The starting design was a nanobody that lay across a largely helical surface of its target, an HTH araC/xylS-type domain-containing protein from Roseobacteraceae.

Target sequence: MHRRIDVAELAALAGLSESWLTRAFKQSLGTTPQRWLTQLRVEAAMGLMTDTPMGLAEIAAAVGFADQAHLTRAFRAAQGETPGAWRKARTRVIASNHGSLVQERP

Starting nanobody: QVQLQESGGGLEQPGGSLRLSCATSGVPLYAYIVGWYRQAPGKQRELVATFPSPGIAYYADFVEGRFTISRDNAKNTVYLQMNGLRPEDTAVYYCHAESLAEIPTGGGHYWGQGTQVTVSS

Computed backbone of the complex, before any changes:
Amino acid sequence: MHRRIDVAELAALAGLSESWLTRAFKQSLGTTPQRWLTQLRVEAAMGLMTDTPMGLAEIAAAVGFADQAHLTRAFRAAQGETPGAWRKARTRVIASNHGSLVQERP
Amino acid sequence: QVQLQESGGGLEQPGGSLRLSCATSGVPLYAYIVGWYRQAPGKQRELVATFPSPGIAYYADFVEGRFTISRDNAKNTVYLQMNGLRPEDTAVYYCHAESLAEIPTGGGHYWGQGTQVTVSS
Repeated sequence: MHRRIDVAELAALAGLSESWLTRAFKQSLGTTPQRWLTQLRVEAAMGLMTDTPMGLAEIAAAVGFADQAHLTRAFRAAQGETPGAWRKARTRVIASNHGSLVQERP
Repeated sequence: QVQLQESGGGLEQPGGSLRLSCATSGVPLYAYIVGWYRQAPGKQRELVATFPSPGIAYYADFVEGRFTISRDNAKNTVYLQMNGLRPEDTAVYYCHAESLAEIPTGGGHYWGQGTQVTVSS
């Protein structure tokens, strides 16, 4: 069950002042700790997609999404495309290097 | 389970510098909120610096611009560059990681063993 996380709770967990966190939410992520946490998880997923061979279901679990569908919905909302499409666009393709097939990750 | 190992502590003179390192293993560092805490004898553990997100660093007020937290996700390592050291910075410094996956449950806090920093008066 997903519980709403308030600013005071997140600040206590991360050791941050409540006033700093409130200012950061207003400036960067909108207004809620839950939206901010979701954005952190999307950013973590992007790093894992770029720097590891982990599959999308494994990534979703590692960063705290309920499943791959949850990651896909949150990622699309934040980035404008699915995680699979995003990853495919960033997978280096050395097509000029012998015509190798592009390796896709769902 | 992530495992954390600090290094780089030691004895310094006031005004000196130290670079602390925290090697992490297990799950890639991307999946954690990471930071540095310290604990002086007889005091409670207190936050020094943290990354609440990969692009945003937060520092306790007492740092006063003297310390810099950084991370190298490819090496799974977190750093604390400590400049302008003062005797009151004497403490055991701990690396801390909090799992993004476990934040709602409160059970995903991981700590290193600590590294001693001593600043002589």

All three binding loops took part (numbering is sequential along each chain, not an antibody scheme). In CDR1, P28 and Y30 met target L48, Y30 also hydrogen-bonded to target D51, and I33 touched target L40. CDR2 covered target L16 and W20. In CDR3, L100 nestled among target L40, R41 and V63, while I103 rested on target L37.

Every structure and binding outcome here was computed, with nothing measured at the bench. Each step edited the incumbent, the best design up to that point.

## Step 1: P52I, I56T, P104G

P52I, I56T and P104G gave a better predicted binder, which became the incumbent. The pose shifted, and I52 kept the proline's contact with target W20 while adding target A24 and a backbone hydrogen bond to target W36. Binder L47 and T50 also settled against that W20, and Y58 against target R23. Neither T56 nor G104 made steady contact, so the branched hydrophobic I52 was a plausible contributor, though never tested alone.

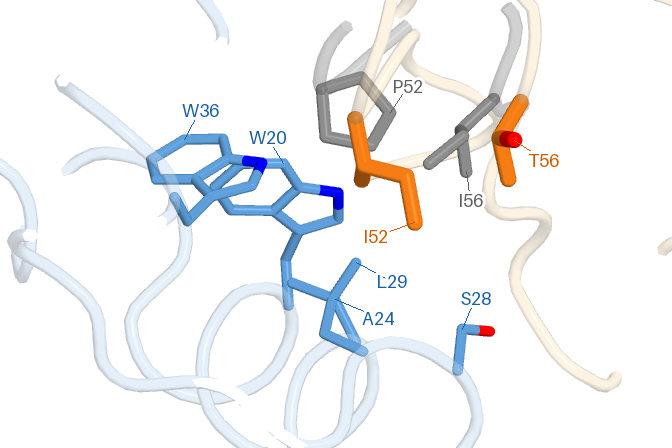
P52I and I56T near target W20, A24 and W36, with the old binder laid onto the new pose, old side chains gray, new ones orange and target residues blue. Here and below, any dashes link polar atoms that lie close in one sampled model; the discussion ignores those that don't recur across predictions.

## Step 2: P28W, I52F, G104D

P28W, I52F and G104D left the score about level, and the incumbent stayed. W28 added target T52, F52 spread across target A14, L16, W20, L21 and W36, and D104 formed a salt bridge with target R41. However, the shifted pose lost hydrogen bonds to target W36 and R23, perhaps cancelling those gains.

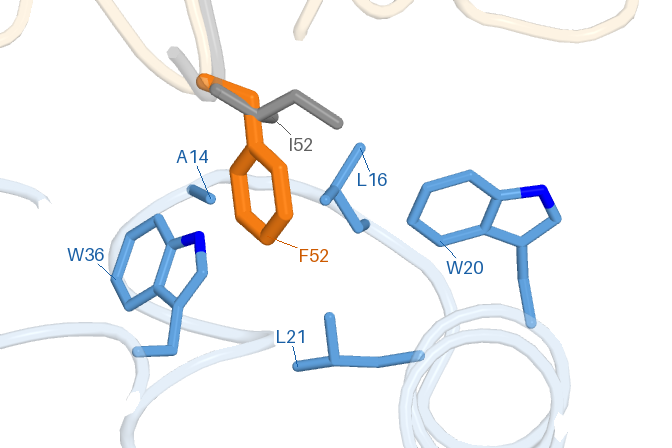
I52F among target A14, L16, W20, L21 and W36, with the old binder laid onto the new pose.

## Step 3: S53D, L100N, G104Q

With S53D, L100N and G104Q, the design was a far poorer predicted binder. No reliable pose emerged. L100 had lain against target L40 and V63, a greasy site that would probably suit polar asparagine badly, but the other edits may have contributed.

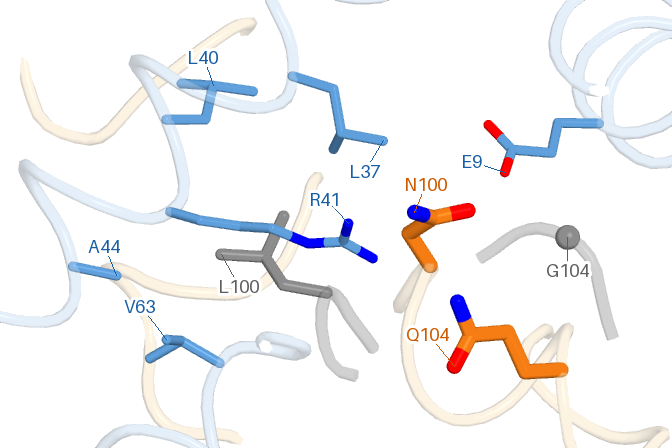
L100N and G104Q near target L37, L40, R41 and V63, overlaid on the incumbent's pose.

## Step 4: Y30P, E98D, A101M

Y30P, E98D and A101M were together inferior by the score. Proline still touched target G47 and L48 but lacked tyrosine's hydrogen bond to target D51. D98 made no steady contact, and binder Y58 and D61 lost their polar links to target R23. A new backbone hydrogen bond between M101 and target A62 apparently did not compensate.

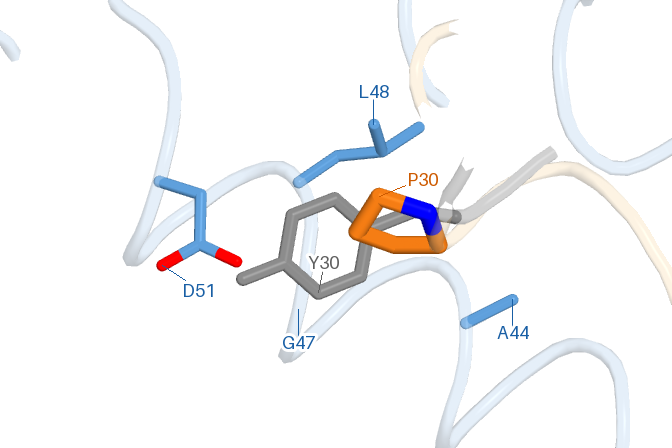
Y30P beside target G47, L48 and D51.

## Step 5: S53G

S53G alone made no real difference to the score and was not kept. Serine had only grazed target L40 and E43, and glycine still brushed the former, suggesting that this side chain did little.

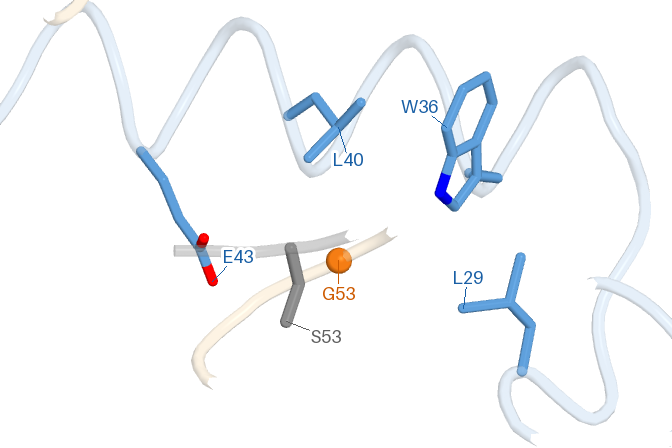
S53G near target W36, L40 and E43.

## Step 6: Y30R, T50R, P54V

Y30R, T50R and P54V produced a comparable predicted binder, leaving the incumbent in place. R30 covered the same target residues as tyrosine and replaced the hydrogen bond to target D51 with a salt bridge, as a long, positive side chain can. V54 stayed against target E43. As the pose shifted, R50 met target A14, and binder positions 47, 50 and 52 came off target W20.

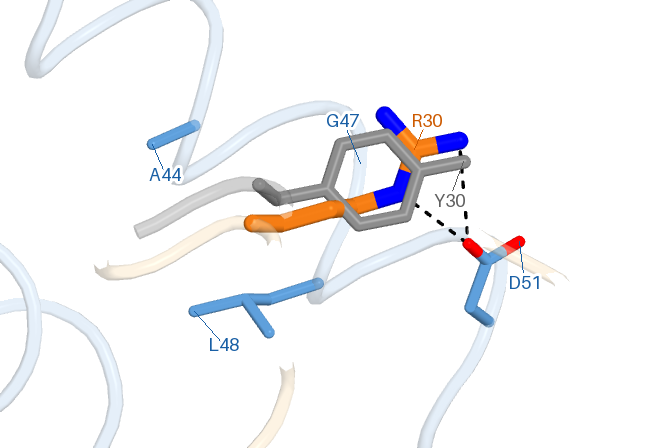
Y30R beside target G47, L48 and D51.

## Step 7: Y30S

Y30S on its own made a poorer predicted binder. Serine retained target L48 but lost target G47 and D51, presumably because its hydroxyl sat too close to the backbone to reach. The pose also moved, drawing binder L47 and T50 away from target W20.

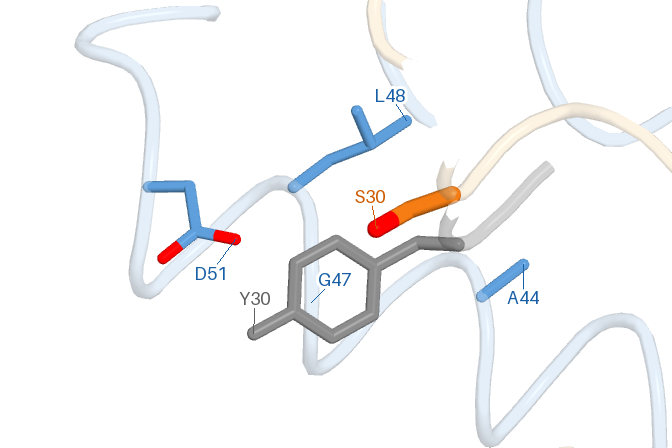
Y30S with target A44, G47, L48 and D51.

## Step 8: E98L

The single edit E98L was superior by the score and joined the incumbent. Glutamate had only skimmed target L16, and leucine made no steady contact, so the contacts did not explain the gain. Removing a charge beside a hydrophobic surface may have helped.

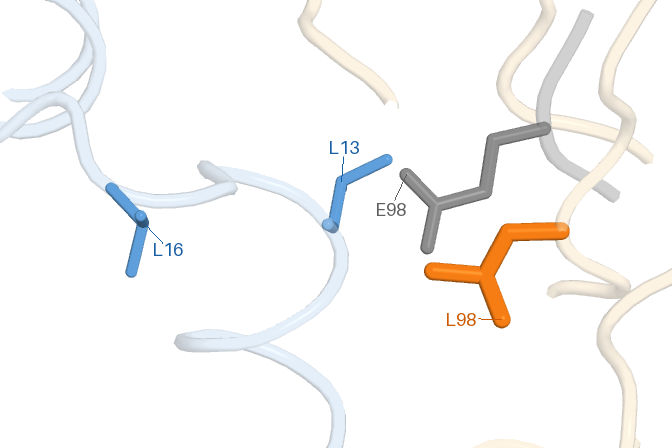
E98L near target L13 and L16.

## Step 9: Y30T

Y30T proved inferior by the score. Threonine only brushed target A44 and L48, giving up tyrosine's close packing and its hydrogen bond to target D51. As with serine, a hydroxyl on a short side chain seemed no substitute for one on a ring.

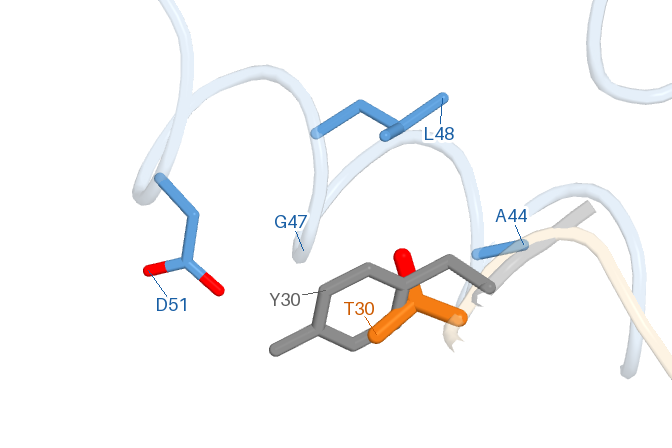
Y30T beside target A44, L48 and D51.

## Step 10: P28K, L100S, E102K

Combining P28K, L100S and E102K yielded a poorer predicted binder. S100 kept the backbone hydrogen bond to target R41 and added a bond to the backbone of target V63, but packed only against target L40. K28 added target T52, K102 made no steady contact, and binder Y30 slipped off target L48. Reduced hydrophobic packing was a likely cost, though no edit was isolated.

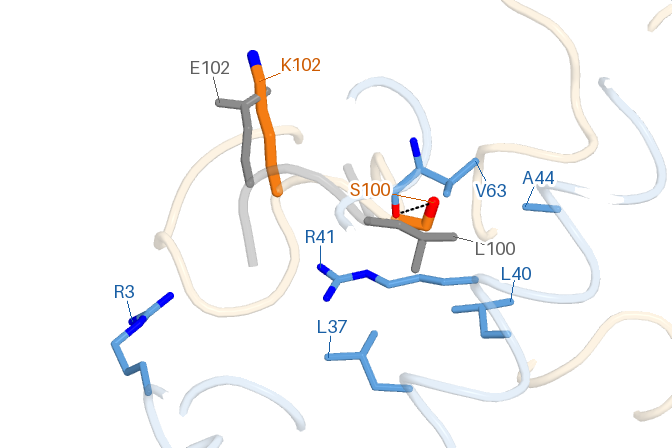
L100S and E102K with target L40, R41 and V63.

## Step 11: Y30F, Y58D, L100I

Y30F, Y58D and L100I roughly tied with the incumbent by the score and were not carried forward. F30 preserved tyrosine's packing without its hydrogen bond, and I100 reproduced leucine's contacts. D58 gave up target W20 but formed a salt bridge with target R23. Hydrogen bonds changed elsewhere too, so the tie only suggested that similar shapes were acceptable at binder positions 30 and 100.

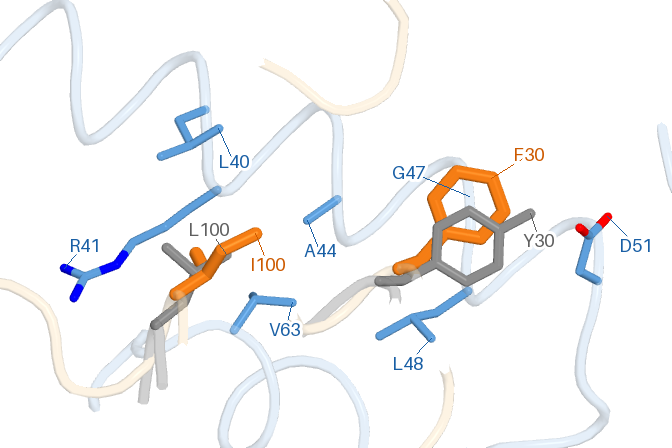
L100I and Y30F with target L40, R41, L48, D51 and V63.

## Step 12: G104L, G107V

G104L and G107V made a better predicted binder, and both entered the incumbent. Where glycine had scarcely reached target D6, L104 lay against target I5, L13 and L37, a hydrophobic patch well matched to leucine. Binder G106 also gained a backbone-to-backbone hydrogen bond with target L13. V107 had no steady contact, although it may have shaped the loop.

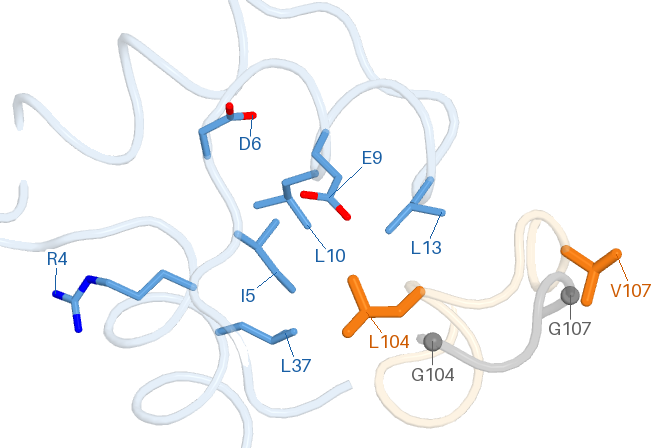
G104L and G107V near target I5, L13 and L37.

## Step 13: Y30F, L100E, A101H

The variant carrying Y30F, L100E and A101H was far inferior by the score. It could not be placed with confidence. Since F30 had been tolerated in step 11, suspicion fell on the charge brought to L100's hydrophobic site, or on histidine's bulk where A101 had skirted target A61 through G64.

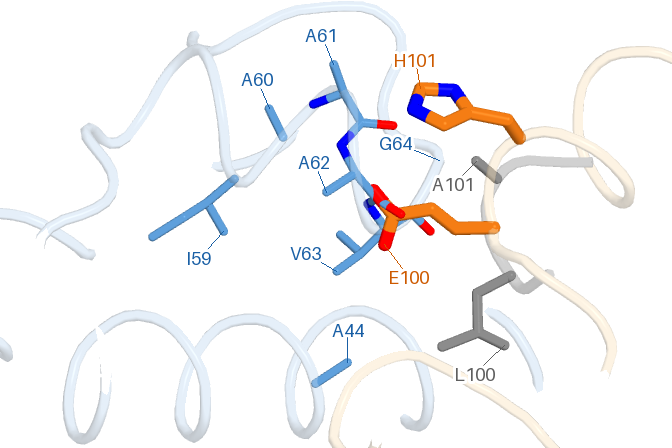
L100E and A101H near target A61, A62, V63 and G64, overlaid on the incumbent's pose.

## Step 14: L100G, I103R, G106D

L100G, I103R and G106D resulted in a much poorer predicted binder. Its pose was uncertain, leaving only the old contacts as clues. The edits removed the leucine lying on target L40 and V63, put a charge where I103 had met target A14 and L37, and replaced the glycine bonded to target L13. Any of these could have hurt.

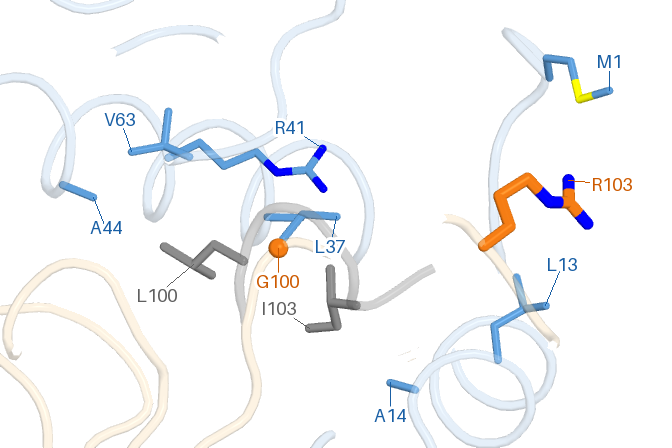
L100G and I103R near target A14, L37, R41 and V63, overlaid on the incumbent's pose.

## Step 15: I103E, L104I

After I103E and L104I, the design was far inferior by the score. E103 lost isoleucine's hold on target A14 and L37. I104 kept target I5 and L13 but exchanged target L37 for E9, and some CDR2 contacts slipped too. Charging a hydrophobic contact seemed a likelier cause than swapping leucine for its isomer, though the edits were not separated.

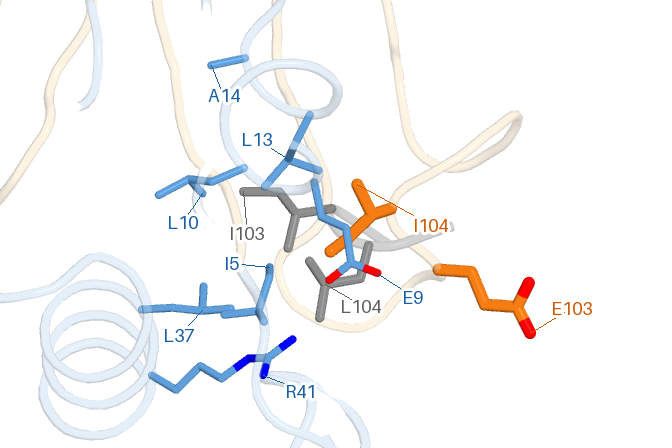
I103E and L104I with target I5, E9, L13, A14 and L37.

## Step 16: Y30K, F51L, A101S

Y30K, F51L and A101S gave a far poorer predicted binder. No dependable pose was available to explain why. Tyrosine had been well seated on target G47, L48 and D51, whereas F51 and A101 had made only glancing contact. Yet arginine had been tolerated at binder position 30, so lysine's charge was not an obvious culprit.

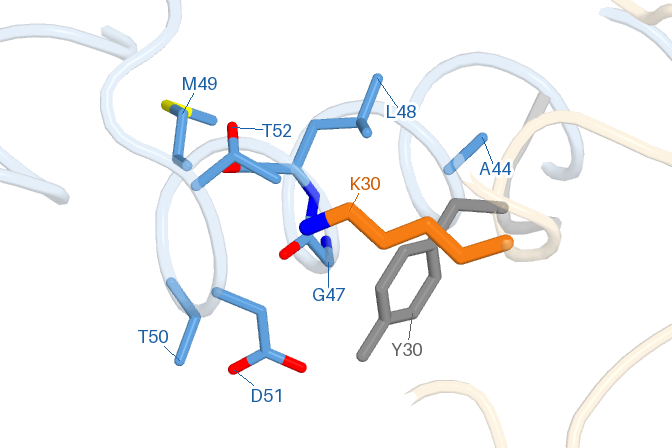
Y30K beside target G47, L48 and D51, overlaid on the incumbent's pose.

## The final design

The overall best design came from step 12. It carried P52I, I56T, E98L, P104L (by way of glycine) and G107V, and was a far better predicted binder than the start, with a confidently modelled interface.

Final nanobody: QVQLQESGGGLEQPGGSLRLSCATSGVPLYAYIVGWYRQAPGKQRELVATFISPGTAYYADFVEGRFTISRDNAKNTVYLQMNGLRPEDTAVYYCHALSLAEILTGVGHYWGQGTQVTVSS

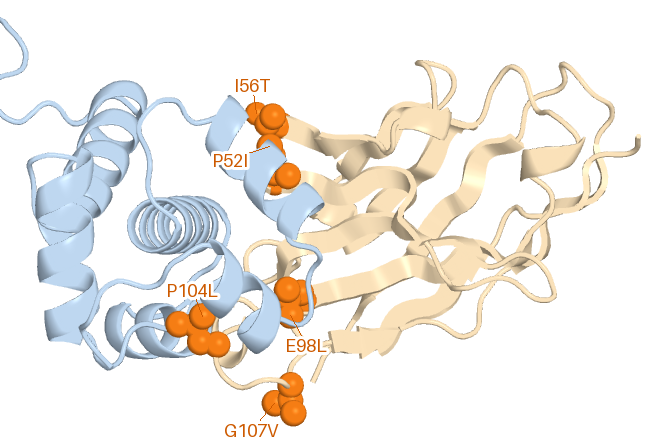
The final complex, with the target pale blue, the binder pale orange and side chains that differ from the start as orange spheres.

## What this target wants

The predictions favored aliphatic side chains in CDR3: leucine or isoleucine at binder position 100 against target L40, R41 and V63, isoleucine at 103 against target A14 and L37, and leucine at 104 against target I5, L13 and L37. Leucine also outscored glutamate at binder position 98, which ended up on target L16. Hydrogen bonds from the binder's backbone to target R41 and L13 accompanied this packing.

Around target W20, the favored design gathered binder I33, L47, T50, I52 and Y58, with I52 also bonding through its backbone to target W36. At binder position 30, the predictions preferred a side chain able to span target G47, L48 and D51. Tyrosine did so, and phenylalanine and arginine each did in a level-scoring combination.

They argued against short side chains at binder position 30 and, on evidence from combined edits only, against polar residues or glycine at 100 and charged residues at 103. Variants with new salt bridges merely tied, while each improvement included a new leucine or isoleucine on or beside the target's hydrophobic surface.